# Mutating a minibinder against a bacterial response regulator

The target is a bacterial response regulator, possibly a single domain of it: MDSPIALIVEDERDLADIFAMALRSAGFEVETVQSGNAALARLDEIAPDLVVLDLHLPGVGGATILRHIREDARLAATRVIVATADDRTAELLQDQADLVLIKPVSLNQLRDLSTRLGSTTSPNRDEGAGDNAPRAEA

The starting minibinder: QRRRFSREEIRRLARRYAEIIRERYAPLLAQEPPGSPEYRRLLREMAEAFRDLESFVDSMLEEAAREQ

Folding the sequences together gives this model.
């Protein structure tokens, strides 16, 4: 039985641990990377169900990582929560991220939203674009 | 990466996050006249952030106690 996987991208260890606490409480198995380069490398190896992405990273920036995720078809189902310091950046990124949280992030909100994102399954009754109700004739 | 946090670790991380909250709001408050609408809004937001952290920490400490 596989728990959903979250990848936390955050360069400060204590903050990464705090985020991990929230996400484990939400039912995720959590991995943490502390740089943008490590994030890109790990995303090439796994397709996490959720990425929590701090935009303030050494090296490769968070906006680049978000664009990488959105441009990679293998990661199309990966949900992304972005943490940012200001409203202007949040507005610029809202079309690319599933959720943008303004720092300091509400840890209860992070847990609650991650629970909802991690438990989302496609409703199989509503996904058939074709012929969902055809009893041919009987 | 599958780490469980002890009660001591939870409290230490909570203190660090309280400091992060203060570091975020103190300079914003300093830029506004006391009593202005924006100053009061920032005070309410900071108070809400501390209450949120306290609630989160209480729930994590309850989880840690359940797992002993």
């Amino acid at each position: 039985m596989d728990s959903p996987i979250a990848l936390i991208v955050e360069d400060e260890r204590d903050l990464a641990d705090i985020f991990a606490m929230a996400l484990r409480s939400a039912g995720f198995e959590v991995e943490t990377v502390q740089s943008g380069n490590a994030a890109l490398a790990r995303l090439d190896e796994i397709a996490p169900d959720l990425v929590v992405l701090d935009l303030h990273l050494p090296g490769v920036g968070g906006a680049t990582i978000l664009r990488h995720i959105r441009e990679d078809a293998r990661l199309a189902a990966t949900r992304v929560i972005v943490a940012t310091a200001d409203d202007r950046t949040a507005e610029l990124l809202q079309d690319q991220a599933d959720l943008v949280l303004i720092k300091p992030v509400s840890l209860n909100q992070l847990r609650d939203l991650s629970t909802r994102l991690g438990s989302t399954t496609s409703p199989n009754r509503d996904e058939g674009a074709g012929d969902n109700a055809p009893r041919a004739e009987a | 990466q599958r780490r469980r946090f002890s009660r001591e670790e939870i409290r230490r991380l909570a203190r660090r996050y309280a400091e992060i909250i203060r570091e975020r709001y103190a300079p914003l408050l300093a830029q506004e006249p006391p009593g202005s609408p924006e100053y009061r809004r920032l005070l309410r937001e900071m108070a809400e952030a501390f209450r949120d952290l306290e609630s989160f920490v209480d729930s994590m400490l309850e989880e840690a106690a359940r797992e002993q």

All structures and binding outcomes here are computed predictions, and none has been checked by experiment.

## Round 1: Q to P at position 1, R to L at position 3

This pair gives a better predicted binder and becomes the working design. In the binder's N-terminal loop, R3 forms a salt bridge with target D17, whereas L3 lies against target M21 and S25. P1 makes no lasting contact, so leucine meeting the nonpolar methionine is the likelier benefit, though neither mutation is tested alone.

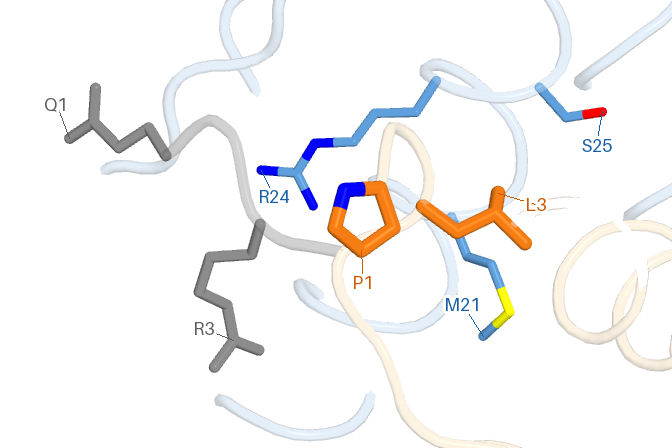
R to L at position 3 and Q to P at position 1 near target M21, R24 and S25, with old side chains gray, new ones orange and target residues blue. Dashes in these pictures mark polar contacts in a single prediction; the discussion ignores those that don't recur across predictions.

## Round 2: R to I at position 12, S to T at position 59

Computed binding drops sharply. Isoleucine cannot keep the helix 1 salt bridge from R12 to target D14; binder R16 takes it over, and binder L13 loses touch with D14. On helix 2, serine and threonine alike only graze target R111, so the rearrangement around D14 looks more suspect.

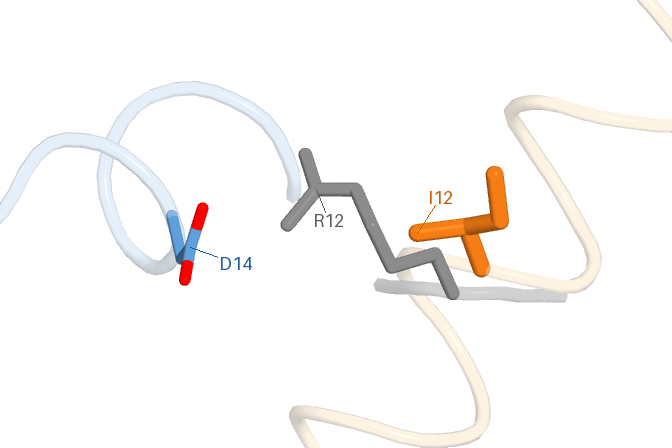
R to I at position 12, with target D14.

## Round 3: I to V at position 10, Q to K at position 31

The variant ranks far worse than the working design. On helix 1, the smaller V10 still meets target M21, and position 31 stays off the interface. Binder R4 and F5 slip from target R24 and D17, respectively, but that hardly explains so large a fall.

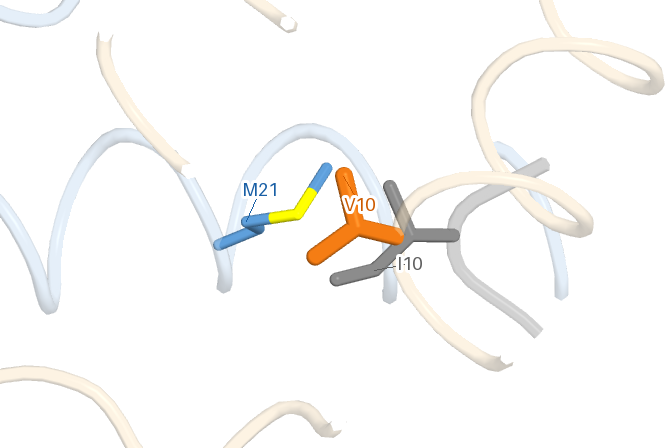
I to V at position 10, with target M21.

## Round 4: R to A at position 12, Y to Q at position 25

These mutations are expected to hurt badly. Alanine cannot reach target D14, and binder L13 again parts from it. Farther along helix 1, the Y25 ring rests on target P104, which the polar glutamine only brushes. Either loss could matter.

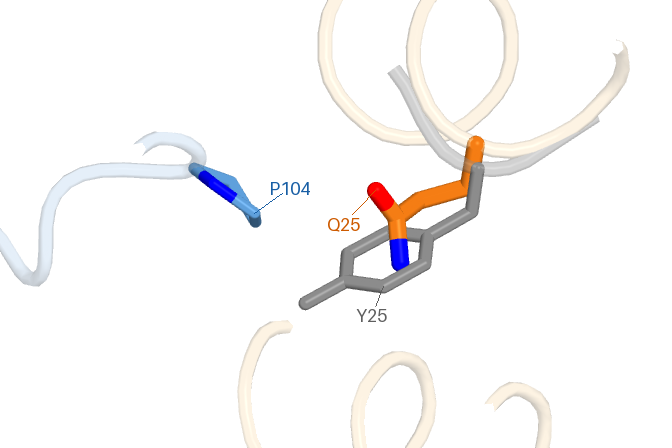
Y to Q at position 25, with target P104.

## Round 5: I to L at position 10, D to T at position 52

The result is a much poorer predicted binder. L10 keeps the contact with target M21, so the clearer loss is on helix 2. There D52 hydrogen-bonds to target S106, N108 and the L107 backbone. Threonine, lacking a carboxylate to accept such bonds, only skims that site.

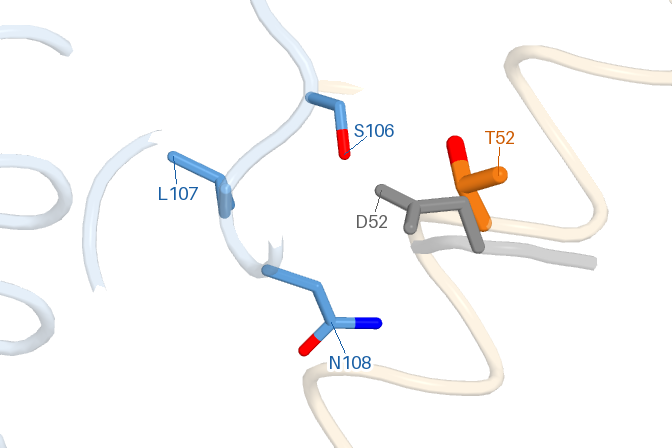
D to T at position 52, with target S106, L107 and N108.

## Round 6: R to E at position 2, Y to V at position 17

This variant underperforms heavily in silico. From helix 1, Y17 spans target L15, I18 and L107 and hydrogen-bonds to the V105 backbone. Valine, short and without a hydroxyl, reaches only I18. Loop residue R2 has little contact to lose, making the tyrosine the likelier cause.

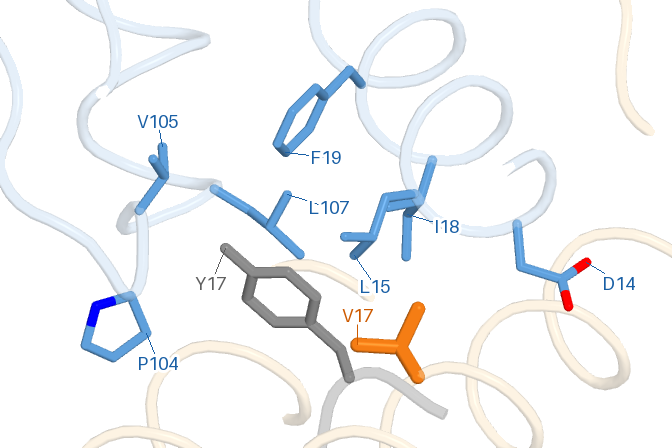
Y to V at position 17, with target L15, I18, V105 and L107.

## Round 7: R to K at position 12, E to L at position 63

Computed binding is about unchanged, and the working design stays. On helix 2, L63 replaces a hydrogen bond to target S25 with simple packing. K12 does not hold target D14, so that salt bridge appears dispensable here, unless the leucine compensates. Retaining a positive charge may matter more.

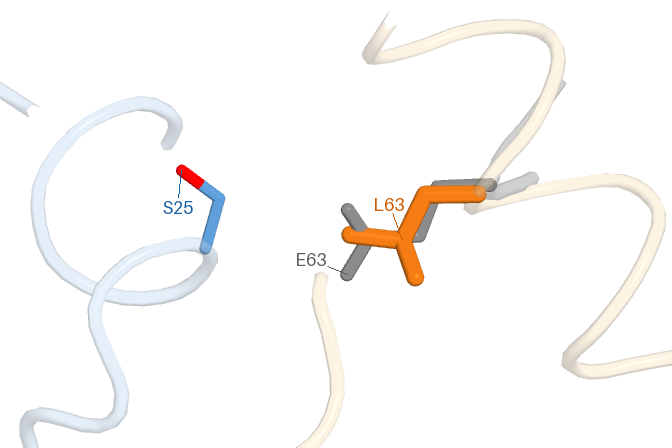
E to L at position 63, with target S25.

## Round 8: R to G at position 4, A to G at position 14

The pair outperforms the working design in silico, and both mutations are carried forward. Loop residue R4 forms a salt bridge with target E29 but also presses against the like-charged target R24. Glycine drops these contacts, and binder L3 settles against target R24. Relieved repulsion is a plausible reason, although G14, on helix 1 and without steady target contact, may contribute.

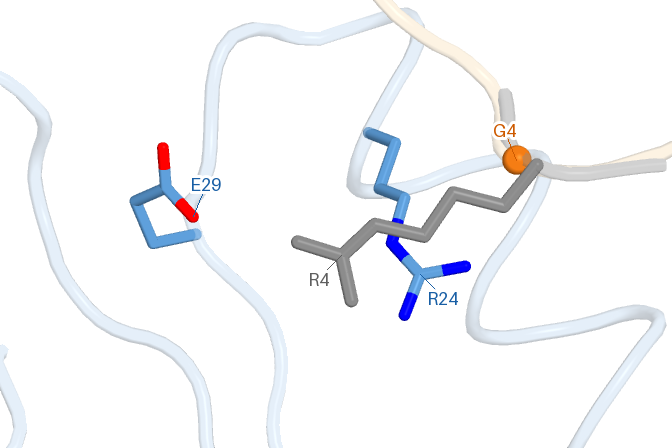
R to G at position 4, with target R24 and E29.

## Round 9: F to L at position 5, F to T at position 56

Against the updated working design, this ranks far worse. In the loop, L5 keeps target M21 but loses D17. On helix 2, F56 covers target A22, L107 and N108, while threonine touches L107 and hydrogen-bonds to N108 without reaching A22. The new bond seems a poor substitute for the ring's broad surface.

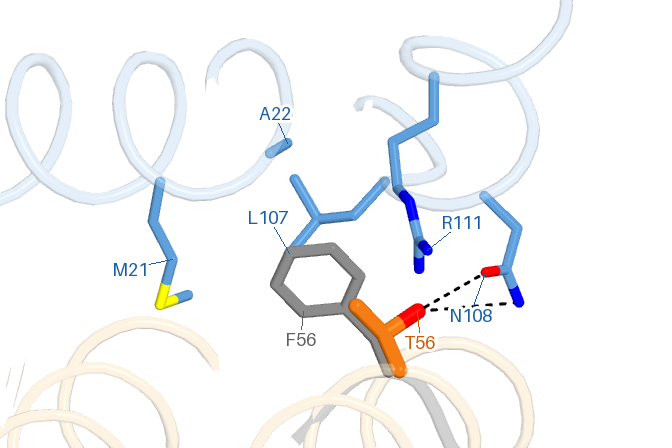
F to T at position 56, with target A22, L107 and N108.

## Round 10: L to H at position 13, M to H at position 60

Predicted binding falls steeply. On helix 1, H13 retains target D17, I18 and M21 but loses D14, as does binder R12. On helix 2, H60 leaves target M21, hydrogen-bonding to S25 and leaning on R111. Both mutations put polar rings by a largely nonpolar patch, which probably suits leucine and methionine better.

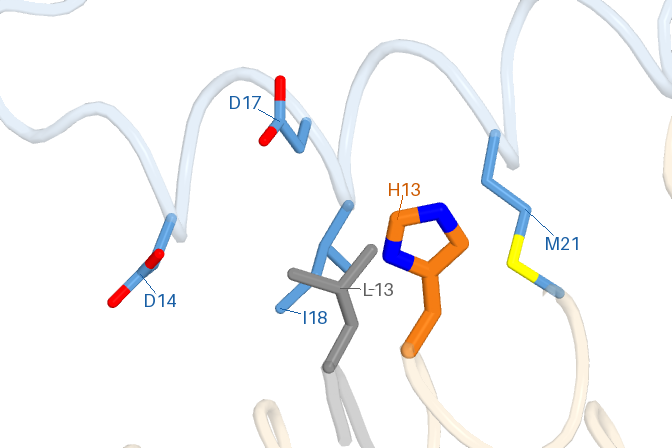
L to H at position 13, with target D14, D17, I18 and M21.

## Round 11: I to V at position 21, F to M at position 56

This is a far poorer predicted binder. V21 on helix 1 still touches target P104. M56 keeps target L107 and N108 but trades A22 for R111, and binder E63 loses target S25. Hydrophobicity alone may not suffice at position 56, though the valine could share the blame.

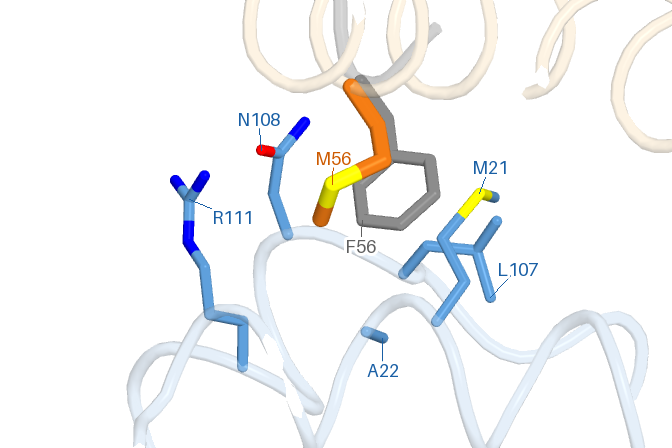
F to M at position 56, with target A22, L107, N108 and R111.

## Round 12: L to E at position 3, R to G at position 12

The combination is expected to hurt greatly. L3 lies along target M21, R24 and S25, with a backbone hydrogen bond to R24, and the charged glutamate keeps none of this. G12 gives up target D14 and may also loosen helix 1, while binder R16 switches its salt bridge from target E12 to D14.

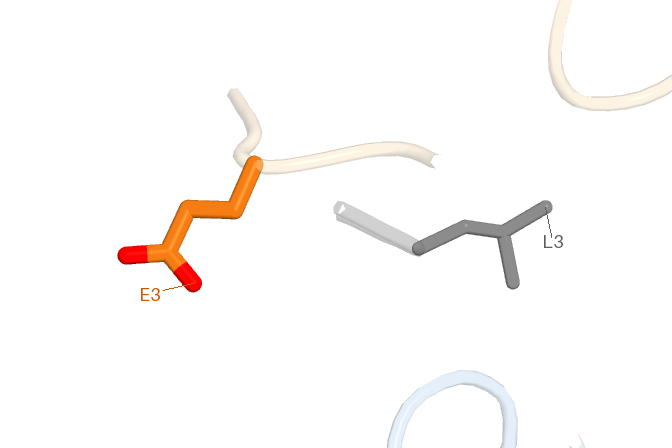
L to E at position 3, with no target residue near enough to draw.

## Round 13: F to Y at position 5, I to V at position 21

Computed binding goes down. Y5 gains hydrogen bonds to target R24 and the M21 backbone but leaves D17, and binder L3 loses its own bond to target R24. V21 now scarcely reaches target P104. The added polar contacts apparently do not repay these losses.

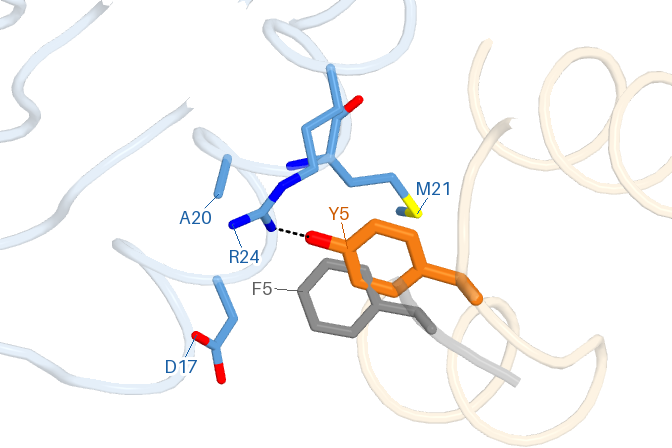
F to Y at position 5, with target D17, M21 and R24.

## Round 14: Y to L at position 25, S to A at position 55

The variant ranks about level and is not adopted. Leucine covers target P104 as tyrosine does, and position 55 on helix 2 stays at the fringe of target N108. Set beside the glutamine of round 4, this suggests that position 25 needs nonpolar bulk, aromatic or otherwise.

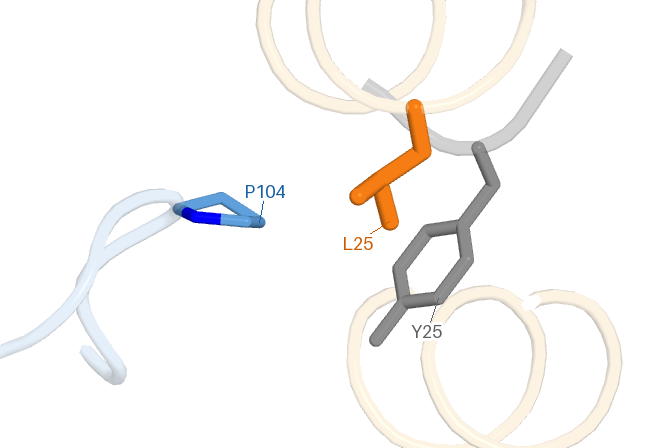
Y to L at position 25, with target P104.

## Round 15: F to K at position 5, E to H at position 63

Predicted binding holds roughly steady, so the working design stands. Unlike leucine or tyrosine, K5 preserves contact with both target D17 and M21, and it adds a salt bridge to D17. Spanning both may be what counts. H63 still touches target S25, without the hydrogen bond.

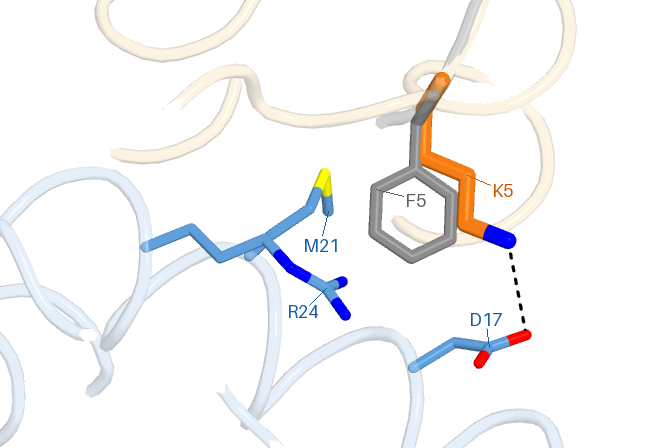
F to K at position 5, with target D17, M21 and R24.

## Round 16: R to G at position 2, I to V at position 10

This pair underperforms in silico. Position 2 remains marginal and V10 still meets target M21, though binder L3 no longer nestles against target R24. A floppier loop or the smaller valine could be responsible; the contacts do not settle it.

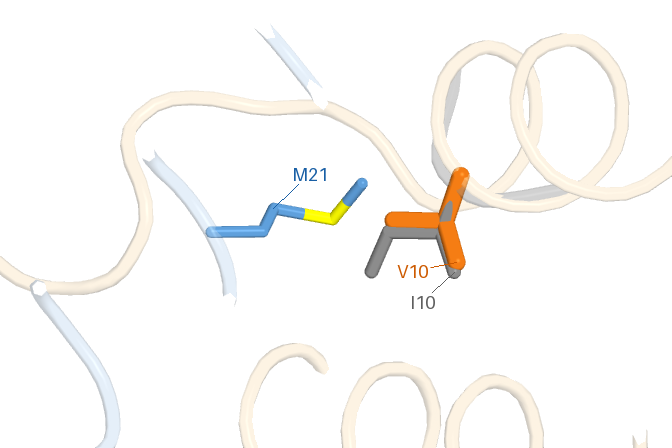
I to V at position 10, beside target M21.

## Round 17: L to P at position 3, I to V at position 10

The variant ranks worse. Proline loses the leucine's whole hold on target M21, R24 and S25, perhaps because its ring is compact and constrains the backbone. V10 keeps M21, but it also appears in earlier losing pairs, so proline cannot take all the blame.

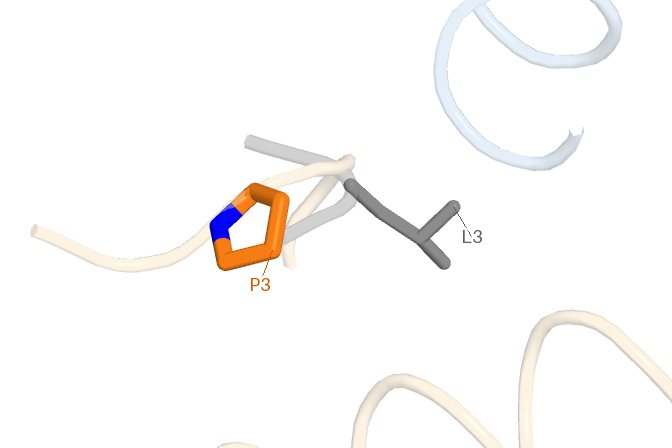
L to P at position 3, with no target residue within drawing range.

## Round 18: R to F at position 12, F to R at position 56

Computed binding plunges. The binder cannot be placed reliably, so its new contacts are unknown. The mutations remove the charge that pairs with target D14 and the ring over target A22 and L107. An arginine there might also be repelled by target R111.

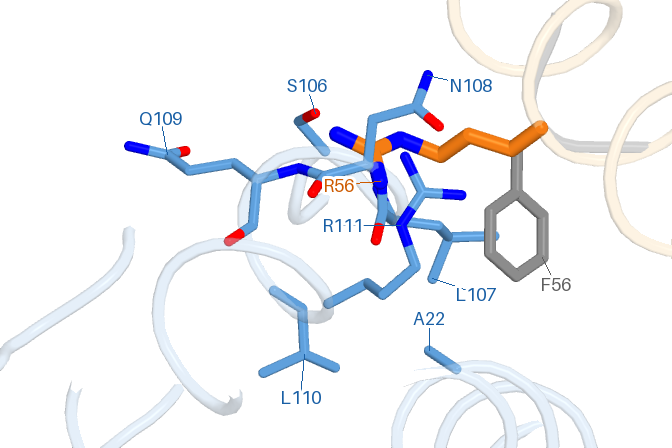
F to R at position 56, overlaid on the earlier pose near target A22, L107, N108 and R111.

## Round 19: L to F at position 13, F to E at position 56

This ranks far worse, with no trustworthy model of the complex. Phenylalanine may crowd the space L13 fills beside target I18 and M21, and glutamate would bring charge to nonpolar target L107, but both explanations are conjecture.

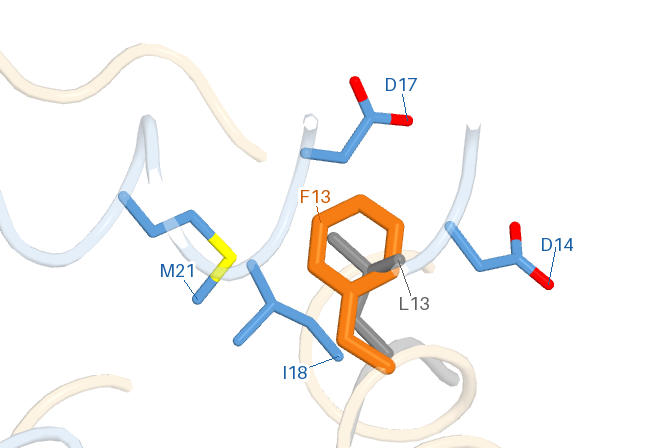
L to F at position 13, with target D14, D17, I18 and M21.

## What this target wants from a binder

The best design overall comes from round 8 and carries Q to P at position 1, R to L at position 3, R to G at position 4 and A to G at position 14. It is a better predicted binder than the start, with a confidently modelled interface.

Its sequence: PRLGFSREEIRRLGRRYAEIIRERYAPLLAQEPPGSPEYRRLLREMAEAFRDLESFVDSMLEEAAREQ

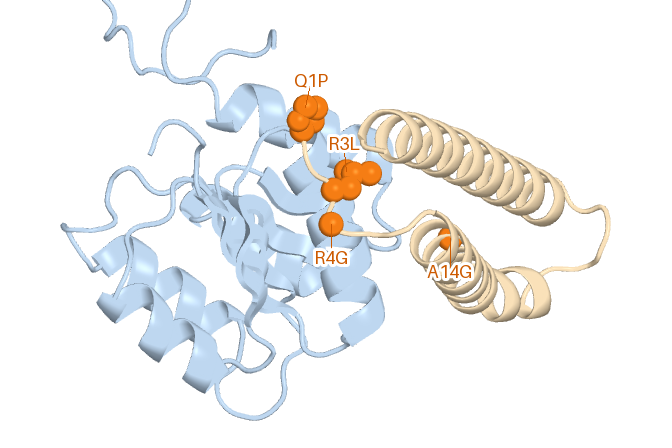
The final complex, with the target pale blue, the binder pale orange and mutated side chains as orange spheres.

The predictions favor nonpolar coverage of target I18, M21, A22 and L107, supplied by binder L3, I10, L13, Y17, F56 and M60. Target P104 appears to suit I21 and a bulky hydrophobic residue at position 25. The favored polar anchors are Y17 against the target V105 backbone, D52 at target S106 and N108, and positive side chains at positions 12 and 16 near target D14 and E12. Positions 5 and 63 allow some variety, with position 5 faring best when it reaches both target D17 and M21.

The predictions argue against shrinking I10 or Y17, replacing D52 or F56, making the core more polar, or placing arginine at position 4 beside target R24. Because every mutation comes paired with another, each of these preferences remains an inference.